# Substitutions in a minibinder against an Activator of Hsp90 ATPase homologue

The target was the Activator of Hsp90 ATPase homologue 1/2-like C-terminal domain-containing protein.

Target sequence: MTTNTLIAELRKQEIIMTRVFDTPRELVFDVYTDPDRIPLWWGPKILTTTVDQMDVRPGGIWRLIQHDPDGNEYGFHGVYHAVEPPERFVYTFEFEGMPGHVLLETVTFDERDGRTKMTVQSVFQSVEDRDGMLASMVDAGADEIWDRFAELLQAIHTA

Starting binder: SEFSKLIKAIEKIAEKHGSWKAFFFLQFAIRFGSEEAIKRFVKRAENLDDEEFKKFIEELAEKR

The two are predicted to dock like this:
């Protein structure tokens, strides 16, 4: 299966997303956490992403910067809290345009028959924050970034 | 560019309503979304009053 499944129960402060990739989980984990590959998949194609910091260890800071065609910058940052390759990592996520609205993402990878089920659990500070993110995901669609990620995985795997 | 104008329009909508929810749409649009989705959001939201904007965001959150 190559489609996203999204679970967001009413009045809960979480969103759970799952996606299956046709590659082993060690590769999925490695690509997800590789600063050199972030520009290849992180964000919509109209934007360019660069890595300011990406220290993938418990307590390590990450910061990514997206650039639009006019050179405006949009910053995102957080802290890793658990890094347990190839199974799991946990990090905080904050958009710098909305200071103080932090979410916690837990990402896990389950492998079966050479395929990987990725589960992303996002936990928000309030139901209102969760609803804002969910509304955006429904209206705008969420598939481009994960399609780019899946294409990158496949290209590496078959090379 | 057209993308930068759309982003500024979202920021203006968020400031008008005192609403962090429009900034979540901005975050999503920058991280995940498309220029076309941003255009739809701006067109639907730019002239709403506070009550209409609240209902608009609630309706979007209820769609799945």
């Amino acid at each position: 299966m190559t489609t996203n499944t999204l679970i967001a129960e009413l009045r809960k402060q979480e969103i759970i997303m799952t996606r299956v990739f046709d590659t082993p989980r060690e590769l999925v984990f490695d690509v997800y956490t590789d600063p050199d590959r972030i520009p290849l998949w992180w964000g919509p194609k109209i934007l360019t992403t660069t890595v300011d910091q990406m220290d993938v260890r418990p307590g390590g800071i990450w910061r990514l910067i997206q650039h639009d065609p006019d050179g405006n910058e949009y910053g995102f940052h957080g802290v890793y809290h658990a890094v347990e390759p190839p199974e799991r990592f946990v990090y905080t996520f904050e958009f710098e345009g909305m200071p103080g609205h932090v979410l916690l993402e837990t990402v896990t990878f389950d492998e079966r028959d050479g395929r990987t089920k990725m589960t992303v659990q996002s936990v928000f500070q309030s139901v209102e924050d969760r609803d804002g993110m969910l509304a955006s995901m429904v209206d705008a669609g969420a598939d481009e970034i994960w399609d780019r990620f899946a294409e990158l995985l496949q290209a590496i795997h078959t090379a | 560019s057209e993308f930068s104008k759309l982003i500024k329009a979202i920021e203006k909508i968020a400031e008008k309503h005192g609403s962090w929810k429009a900034f979540f749409f901005l975050q999503f649009a920058i991280r995940f979304g498309s220029e076309e989705a941003i255009k739809r959001f701006v067109k639907r939201a730019e002239n709403l009053d506070d009550e209409e904007f609240k209902k608009f965001i609630e309706e979007l959150a209820e769609k799945r």

Nothing here was measured; every structure and outcome is a prediction.

## Mutant 1

Q27E placed an acid in helix 2 of the starting binder, our first reference, which had no reliable docking position and thus no assignable contacts. The substitution produced no net change in predicted binding. The pose remained uncertain, and Gln27 stayed.

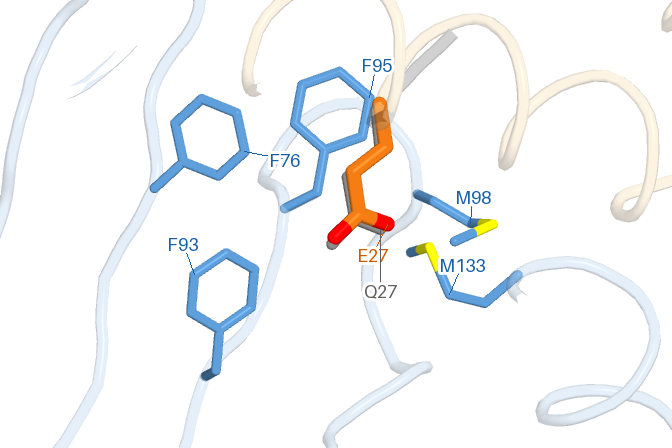
Q27E near target Phe93, Phe95 and Met133, with the old side chain gray, the new orange and target residues blue. The close-ups each come from a single predicted structure, whose polar contacts are dashed; the text goes by what most predictions agree on, which may be fewer bonds.

## Mutant 2

S1N altered the N-terminus, F23W and L26A helix 2, and R44H helix 3, all without known partners. Given these, predicted binding dropped. With neither binder convincingly docked, no contact could explain why.

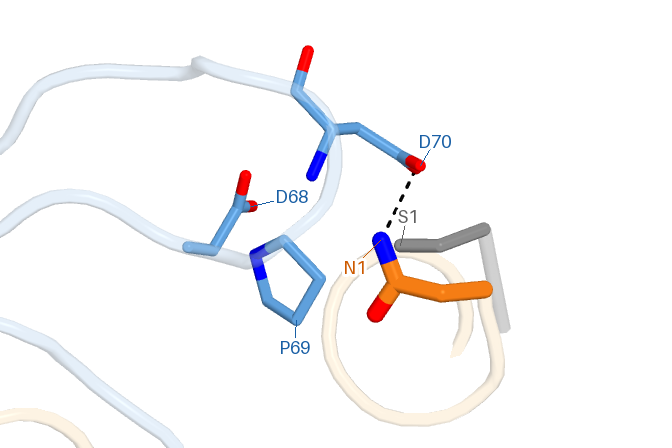
S1N near target Asp68, Pro69 and Asp70.

## Mutant 3

F3M in helix 1, L26R and F32I in helix 2, and K63E in helix 4 came next, on the same undocked reference. When they were introduced, the modelled complex was weaker. Again no dependable interface emerged to interpret.

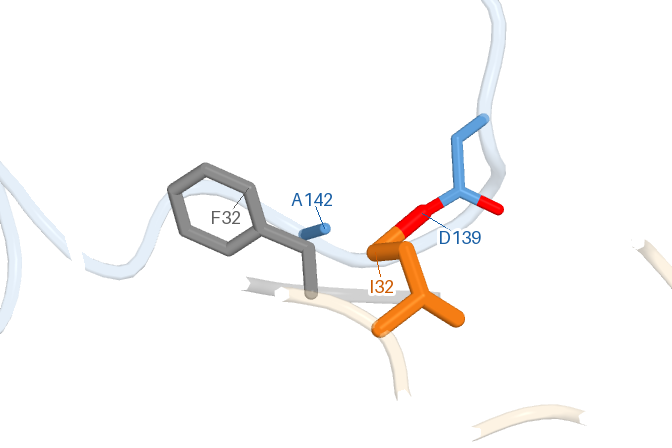
F32I near target Asp139 and Ala142, with the reference superposed on the mutant's pose.

## Mutant 4

F25Y, L26F and I30G reworked helix 2, alongside I57L in helix 4, still without contacts to go on. Together they produced a loss in predicted binding. Glycine may have destabilized the helix, but the pose stayed unresolved.

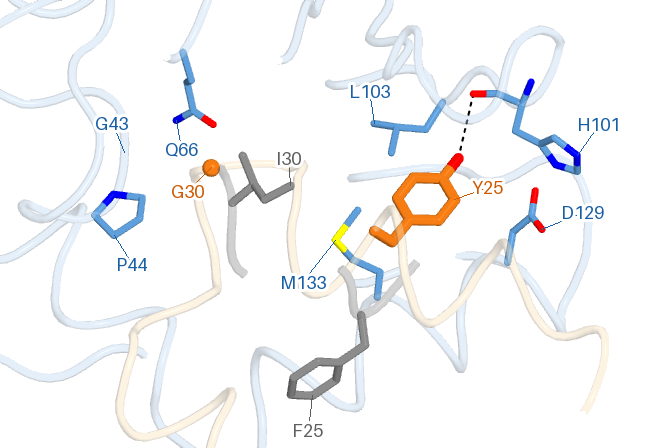
I30G and F25Y near target Gln66, His101 and Met133, with the reference superposed on the mutant's pose.

## Mutant 5

I30L moved a single methyl branch in helix 2, where Ile30 had no established partner. Predicted binding rose, making this the reference.

A credible pose now appeared, with Leu30 against target Tyr74, Phe76 and Phe95 and a backbone hydrogen bond to target Gln66. Leucine suits helices better than β-branched isoleucine, and probably fitted this aromatic patch better too.

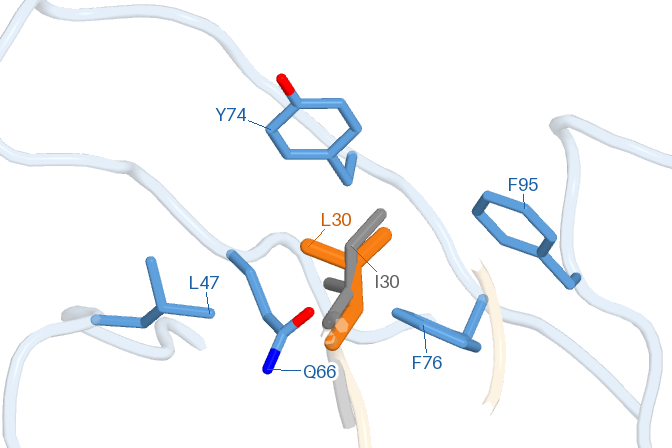
I30L among target Gln66, Tyr74, Phe76 and Phe95.

## Mutant 6

R40T, L60V and R64P came together. Binder Arg40 had hydrogen-bonded to the backbone of target Asp139, Leu60 had touched target Ala135 and Asp139, and Arg64 target Leu10. With these substitutions, the modelled complex was weaker.

Val60 kept its partners, but Thr40 found none and Pro64 only grazed target Val138. The shorter side chains probably lacked the arginines' reach.

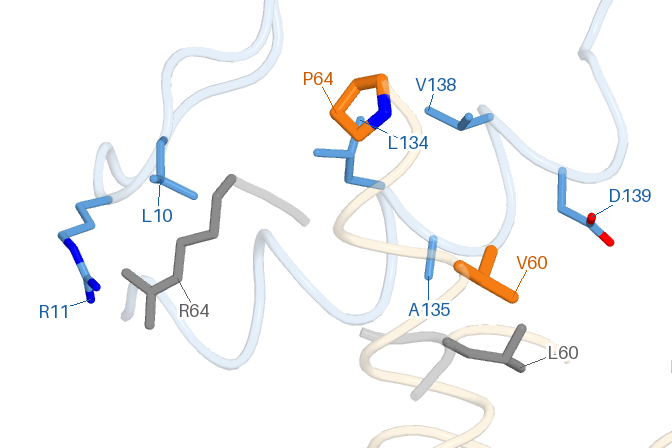
L60V and R64P near target Leu10, Ala135, Val138 and Asp139.

## Mutant 7

F23R, Q27F and F28Y changed helix 2. Phe23 had touched target Met98, Gln27 target Phe95 and Met133, and Phe28 target Ser136, Met137 and Ala140. The trio produced no net change in predicted binding and was not kept.

Phe27 added packing against target Phe76, Phe93 and Leu103, and Tyr28 hydrogen-bonded to target Asp143. However, binder Arg31 lost its salt bridge to target Glu105, perhaps cancelling those gains.

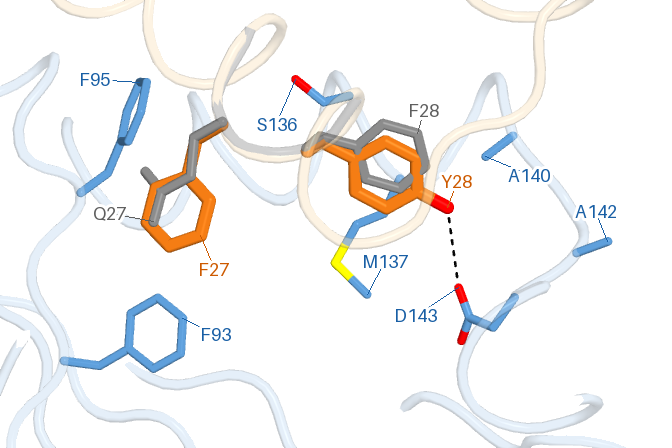
F28Y and Q27F near target Phe93, Phe95, Met137 and Asp143.

## Mutant 8

W20V and F24E removed two aromatics from helix 2, while F41Y changed a helix 3 residue with no steady partner. Both aromatics had touched target Met98 and Asp129, with Trp20 also reaching His101 and Glu128, and Phe24 Gly132 and Met133. Given these substitutions, predicted binding rose, and the mutant became the reference.

Val20 lost target Met98, and Glu24 lost Met133 while sitting near the like-charged Asp129. Binder Phe28 picked up target Met133, so reduced bulk may have reseated the helix, though the contacts did not clearly explain the gain.

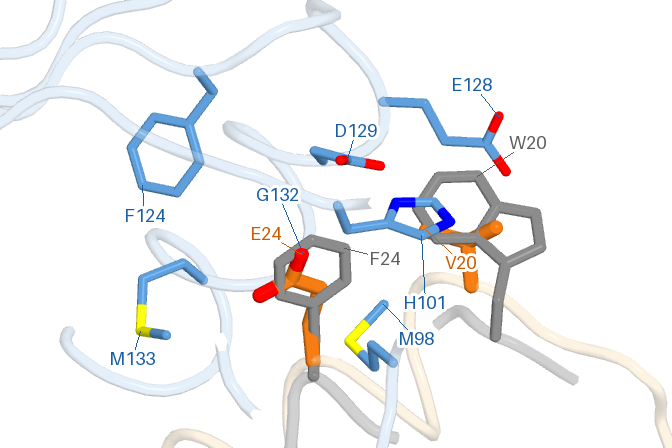
F24E and W20V near target Met98, His101, Asp129 and Met133.

## Mutant 9

K21I and L60Y replaced residues touching target Gly132 and Asp139, respectively. R31L removed an arginine that lay against target Trp42 and Phe93 and paired with Glu105. When all three were introduced, the modelled complex was much weaker.

No reliable pose survived. Leucine cannot form that salt bridge, making R31L a plausible but unproven cause.

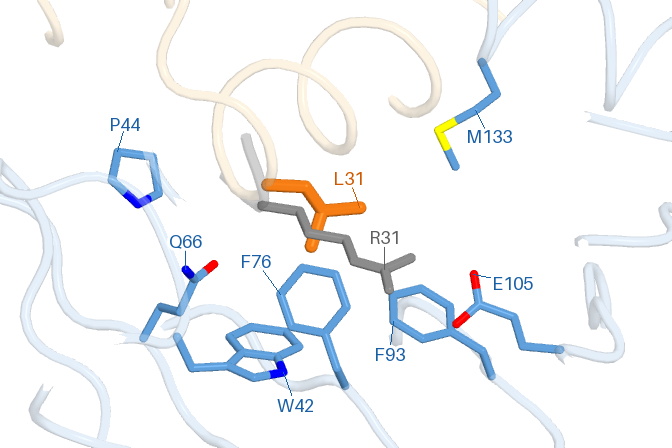
R31L among target Trp42, Phe93 and Glu105.

## Mutant 10

G33I added a side chain in the loop after helix 2, where Gly33 had brushed target Pro44 and Glu144. It produced a large loss in predicted binding, and the pose became uncertain. The turn may need glycine's backbone freedom, or lack room for isoleucine.

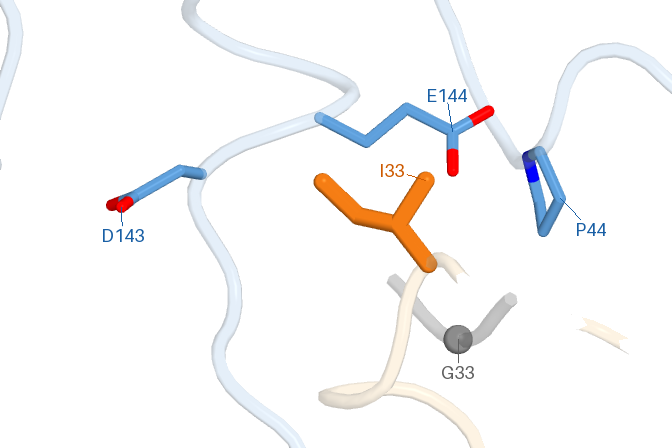
G33I near target Pro44 and Glu144, superposed on the reference pose.

## Mutant 11

F25A trimmed a ring that touched target Ser136, S34T enlarged a loop residue grazing target Glu144, and L60E replaced the leucine against target Asp139. Predicted binding rose, and all three were carried forward.

Ala25 made a backbone hydrogen bond to target Ser136, Thr34 rested on Glu144, and Glu60 shifted to Ala135. Binder Tyr41 also met target Ala135, suggesting that removing the ring let the helices settle differently.

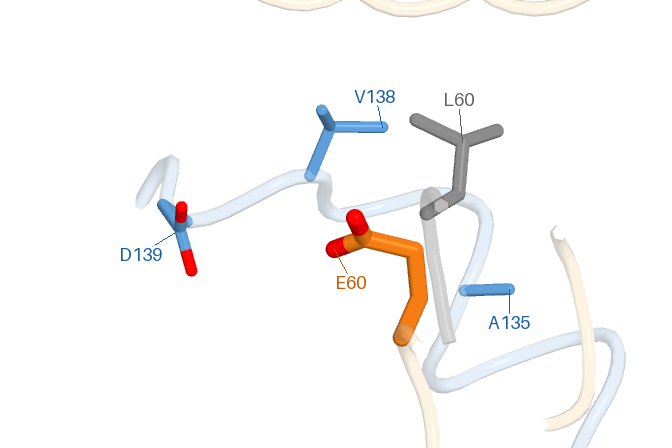
L60E near target Ala135, Val138 and Asp139.

## Mutant 12

K21A shortened a helix 2 lysine resting on target Glu128, and R44K changed a helix 3 residue without a steady partner. With both introduced, the modelled complex was tighter, giving a new reference.

Ala21 only skimmed target Glu128 and Gly132, while Lys44 reached target Val138. That contact or alanine's helix preference could have helped.

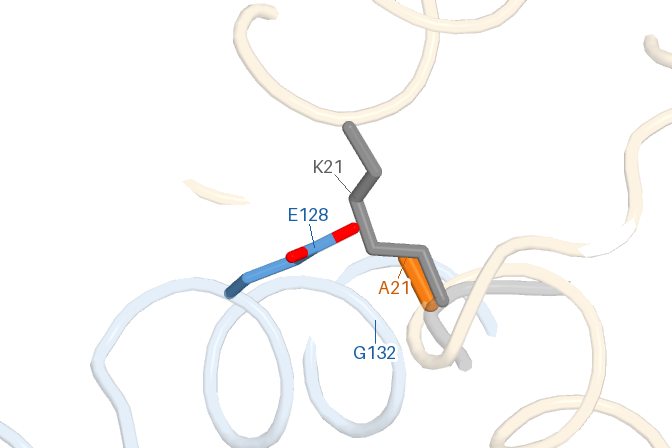
K21A near target Glu128 and Gly132.

## Mutant 13

A25D, L30A and R31Q altered helix 2 residues engaging, respectively, target Ser136, the aromatic patch, and target Trp42, Phe93 and Glu105. They produced a large loss in predicted binding.

The binder no longer docked convincingly. Alanine would underfill the patch, glutamine cannot form a salt bridge, and aspartate might be partly buried; their effects could not be separated.

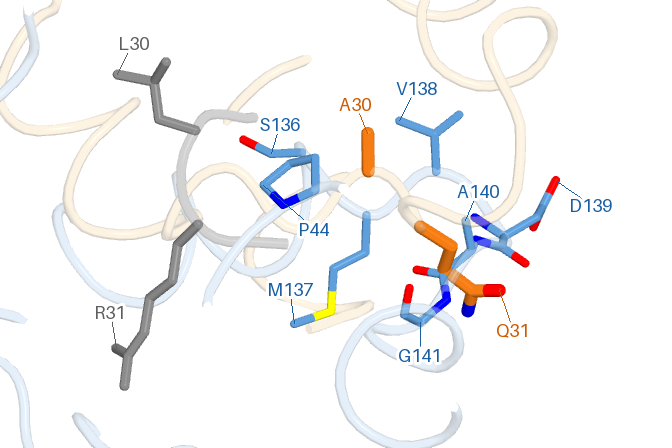
R31Q and L30A with target Pro44, Ser136 and Met137, superposed on the reference pose.

## Mutant 14

L30I restored isoleucine at the aromatic patch, and A61I enlarged a helix 4 residue touching target Asp131 and Leu134. Given the pair, predicted binding dropped sharply, leaving no dependable pose. This fitted the preference for leucine in mutant 5, although Ile61 may have contributed.

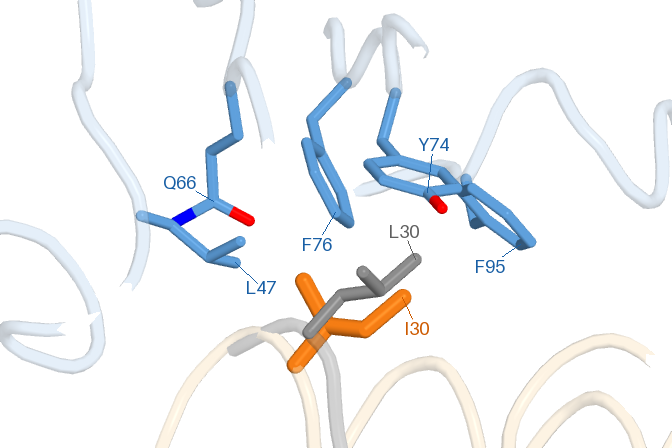
L30I among target Tyr74, Phe76 and Phe95.

## Mutant 15

K8E reversed a charge in helix 1, where Lys8 had just brushed target Asn72. When it was introduced, the modelled complex was much weaker and its pose unreliable.

So slight a contact could not explain this. Repulsion from target Asp68 and Asp70, near this helix, was one possibility.

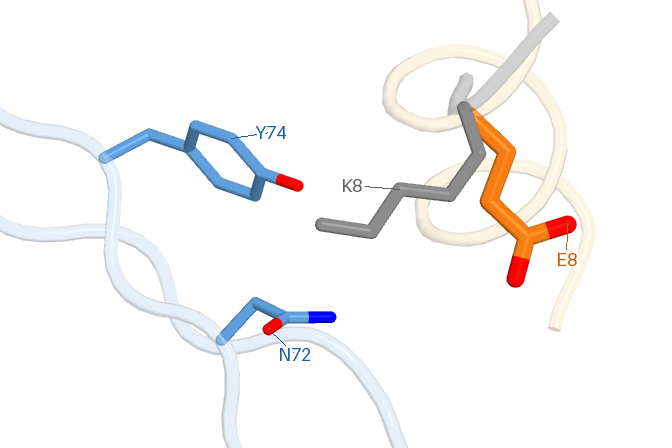
K8E near target Asn72 and Tyr74, superposed on the reference pose.

## Mutant 16

S1F enlarged the N-terminal residue touching target Pro69, and F32L removed a ring lying against target Ala142 and Ile145. They produced a large loss in predicted binding, with no trustworthy pose. Either crowding at the terminus or poorer packing at the end of helix 2 might have been responsible.

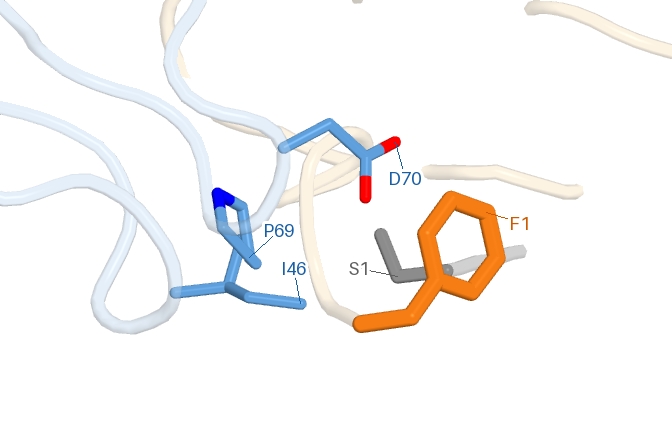
S1F near target Ile46, Pro69 and Asp70, superposed on the reference pose.

## Mutant 17

E24T, F28W, R40E and R64I came together. Glu24 had touched target Met98, Asp129, Gly132 and Met133, and Phe28 target Met133, Ser136 and Met137. Arg40 and Arg64 had rested on target Val138 and Leu134, respectively. Predicted binding dropped steeply.

Yet most contacts persisted: Thr24 lost target Met98, while Ile64 added target Ile7 and Ala8. Packing offered little explanation, but removing two arginines facing an acidic target may have been costly.

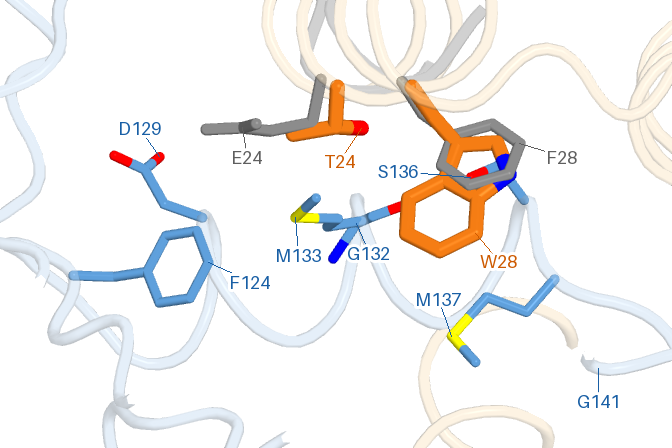
E24T and F28W near target Asp129, Met133, Ser136 and Met137.

## Mutant 18

E24M replaced the acid beside target Asp129, and Q27E the glutamine against target Phe95 and Met133. F28W enlarged the ring over target Met133, Ser136 and Met137, and A61R extended the alanine touching target Asp131 and Leu134. When these were introduced, the modelled complex was tighter, and all four were kept.

Met24 reached target Leu103 and Phe124 without the charge conflict, and Arg61 formed a salt bridge with target Asp131. Glu27 added target Phe93, Trp28 kept the same partners, and Ala25 lost its hydrogen bond. Met24 and Arg61 seemed the likeliest contributors, though neither was tested alone.

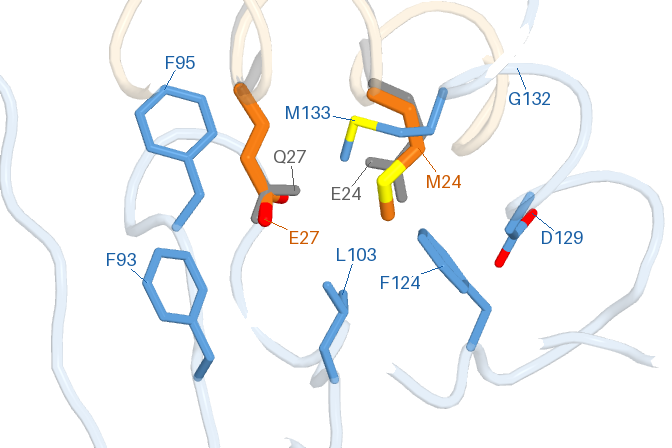
E24M and Q27E near target Phe93, Leu103, Phe124 and Asp129.

## What the target wants from a binder

Mutant 18 was the best overall, with a confidently modelled interface and far better predicted binding than the start.

Final binder: SEFSKLIKAIEKIAEKHGSVAAFMALEWALRFGTEEAIKRYVKKAENLDDEEFKKFIEEEREKR

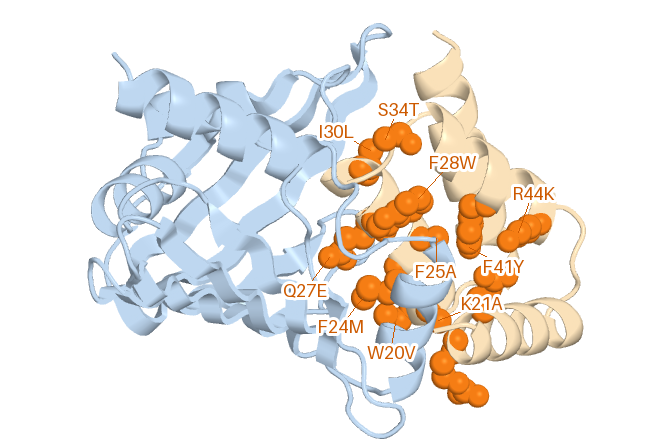
The whole final complex, target pale blue and binder pale orange, with side chains differing from the start as orange spheres.

The predictions favored an interface centered on binder helix 2. The clearest preference was for leucine at 30, against target Tyr74, Phe76 and Phe95. With less direct evidence, they favored arginine at 31 for target Glu105, a flexible hydrophobic side chain at 24 for target Leu103 and Phe124, aromatics at 28 and 32, and smaller residues at 20, 21 and 25. On the flanks, binder Ser1 and Ser4 hydrogen-bonded to target Asp70, and Arg61 paired with target Asp131.

They argued against isoleucine in place of binder Gly33 and glutamate in place of Lys8, each costly alone. Replacing Arg31, or Arg40 together with Arg64, also accompanied predicted losses, though always alongside other substitutions.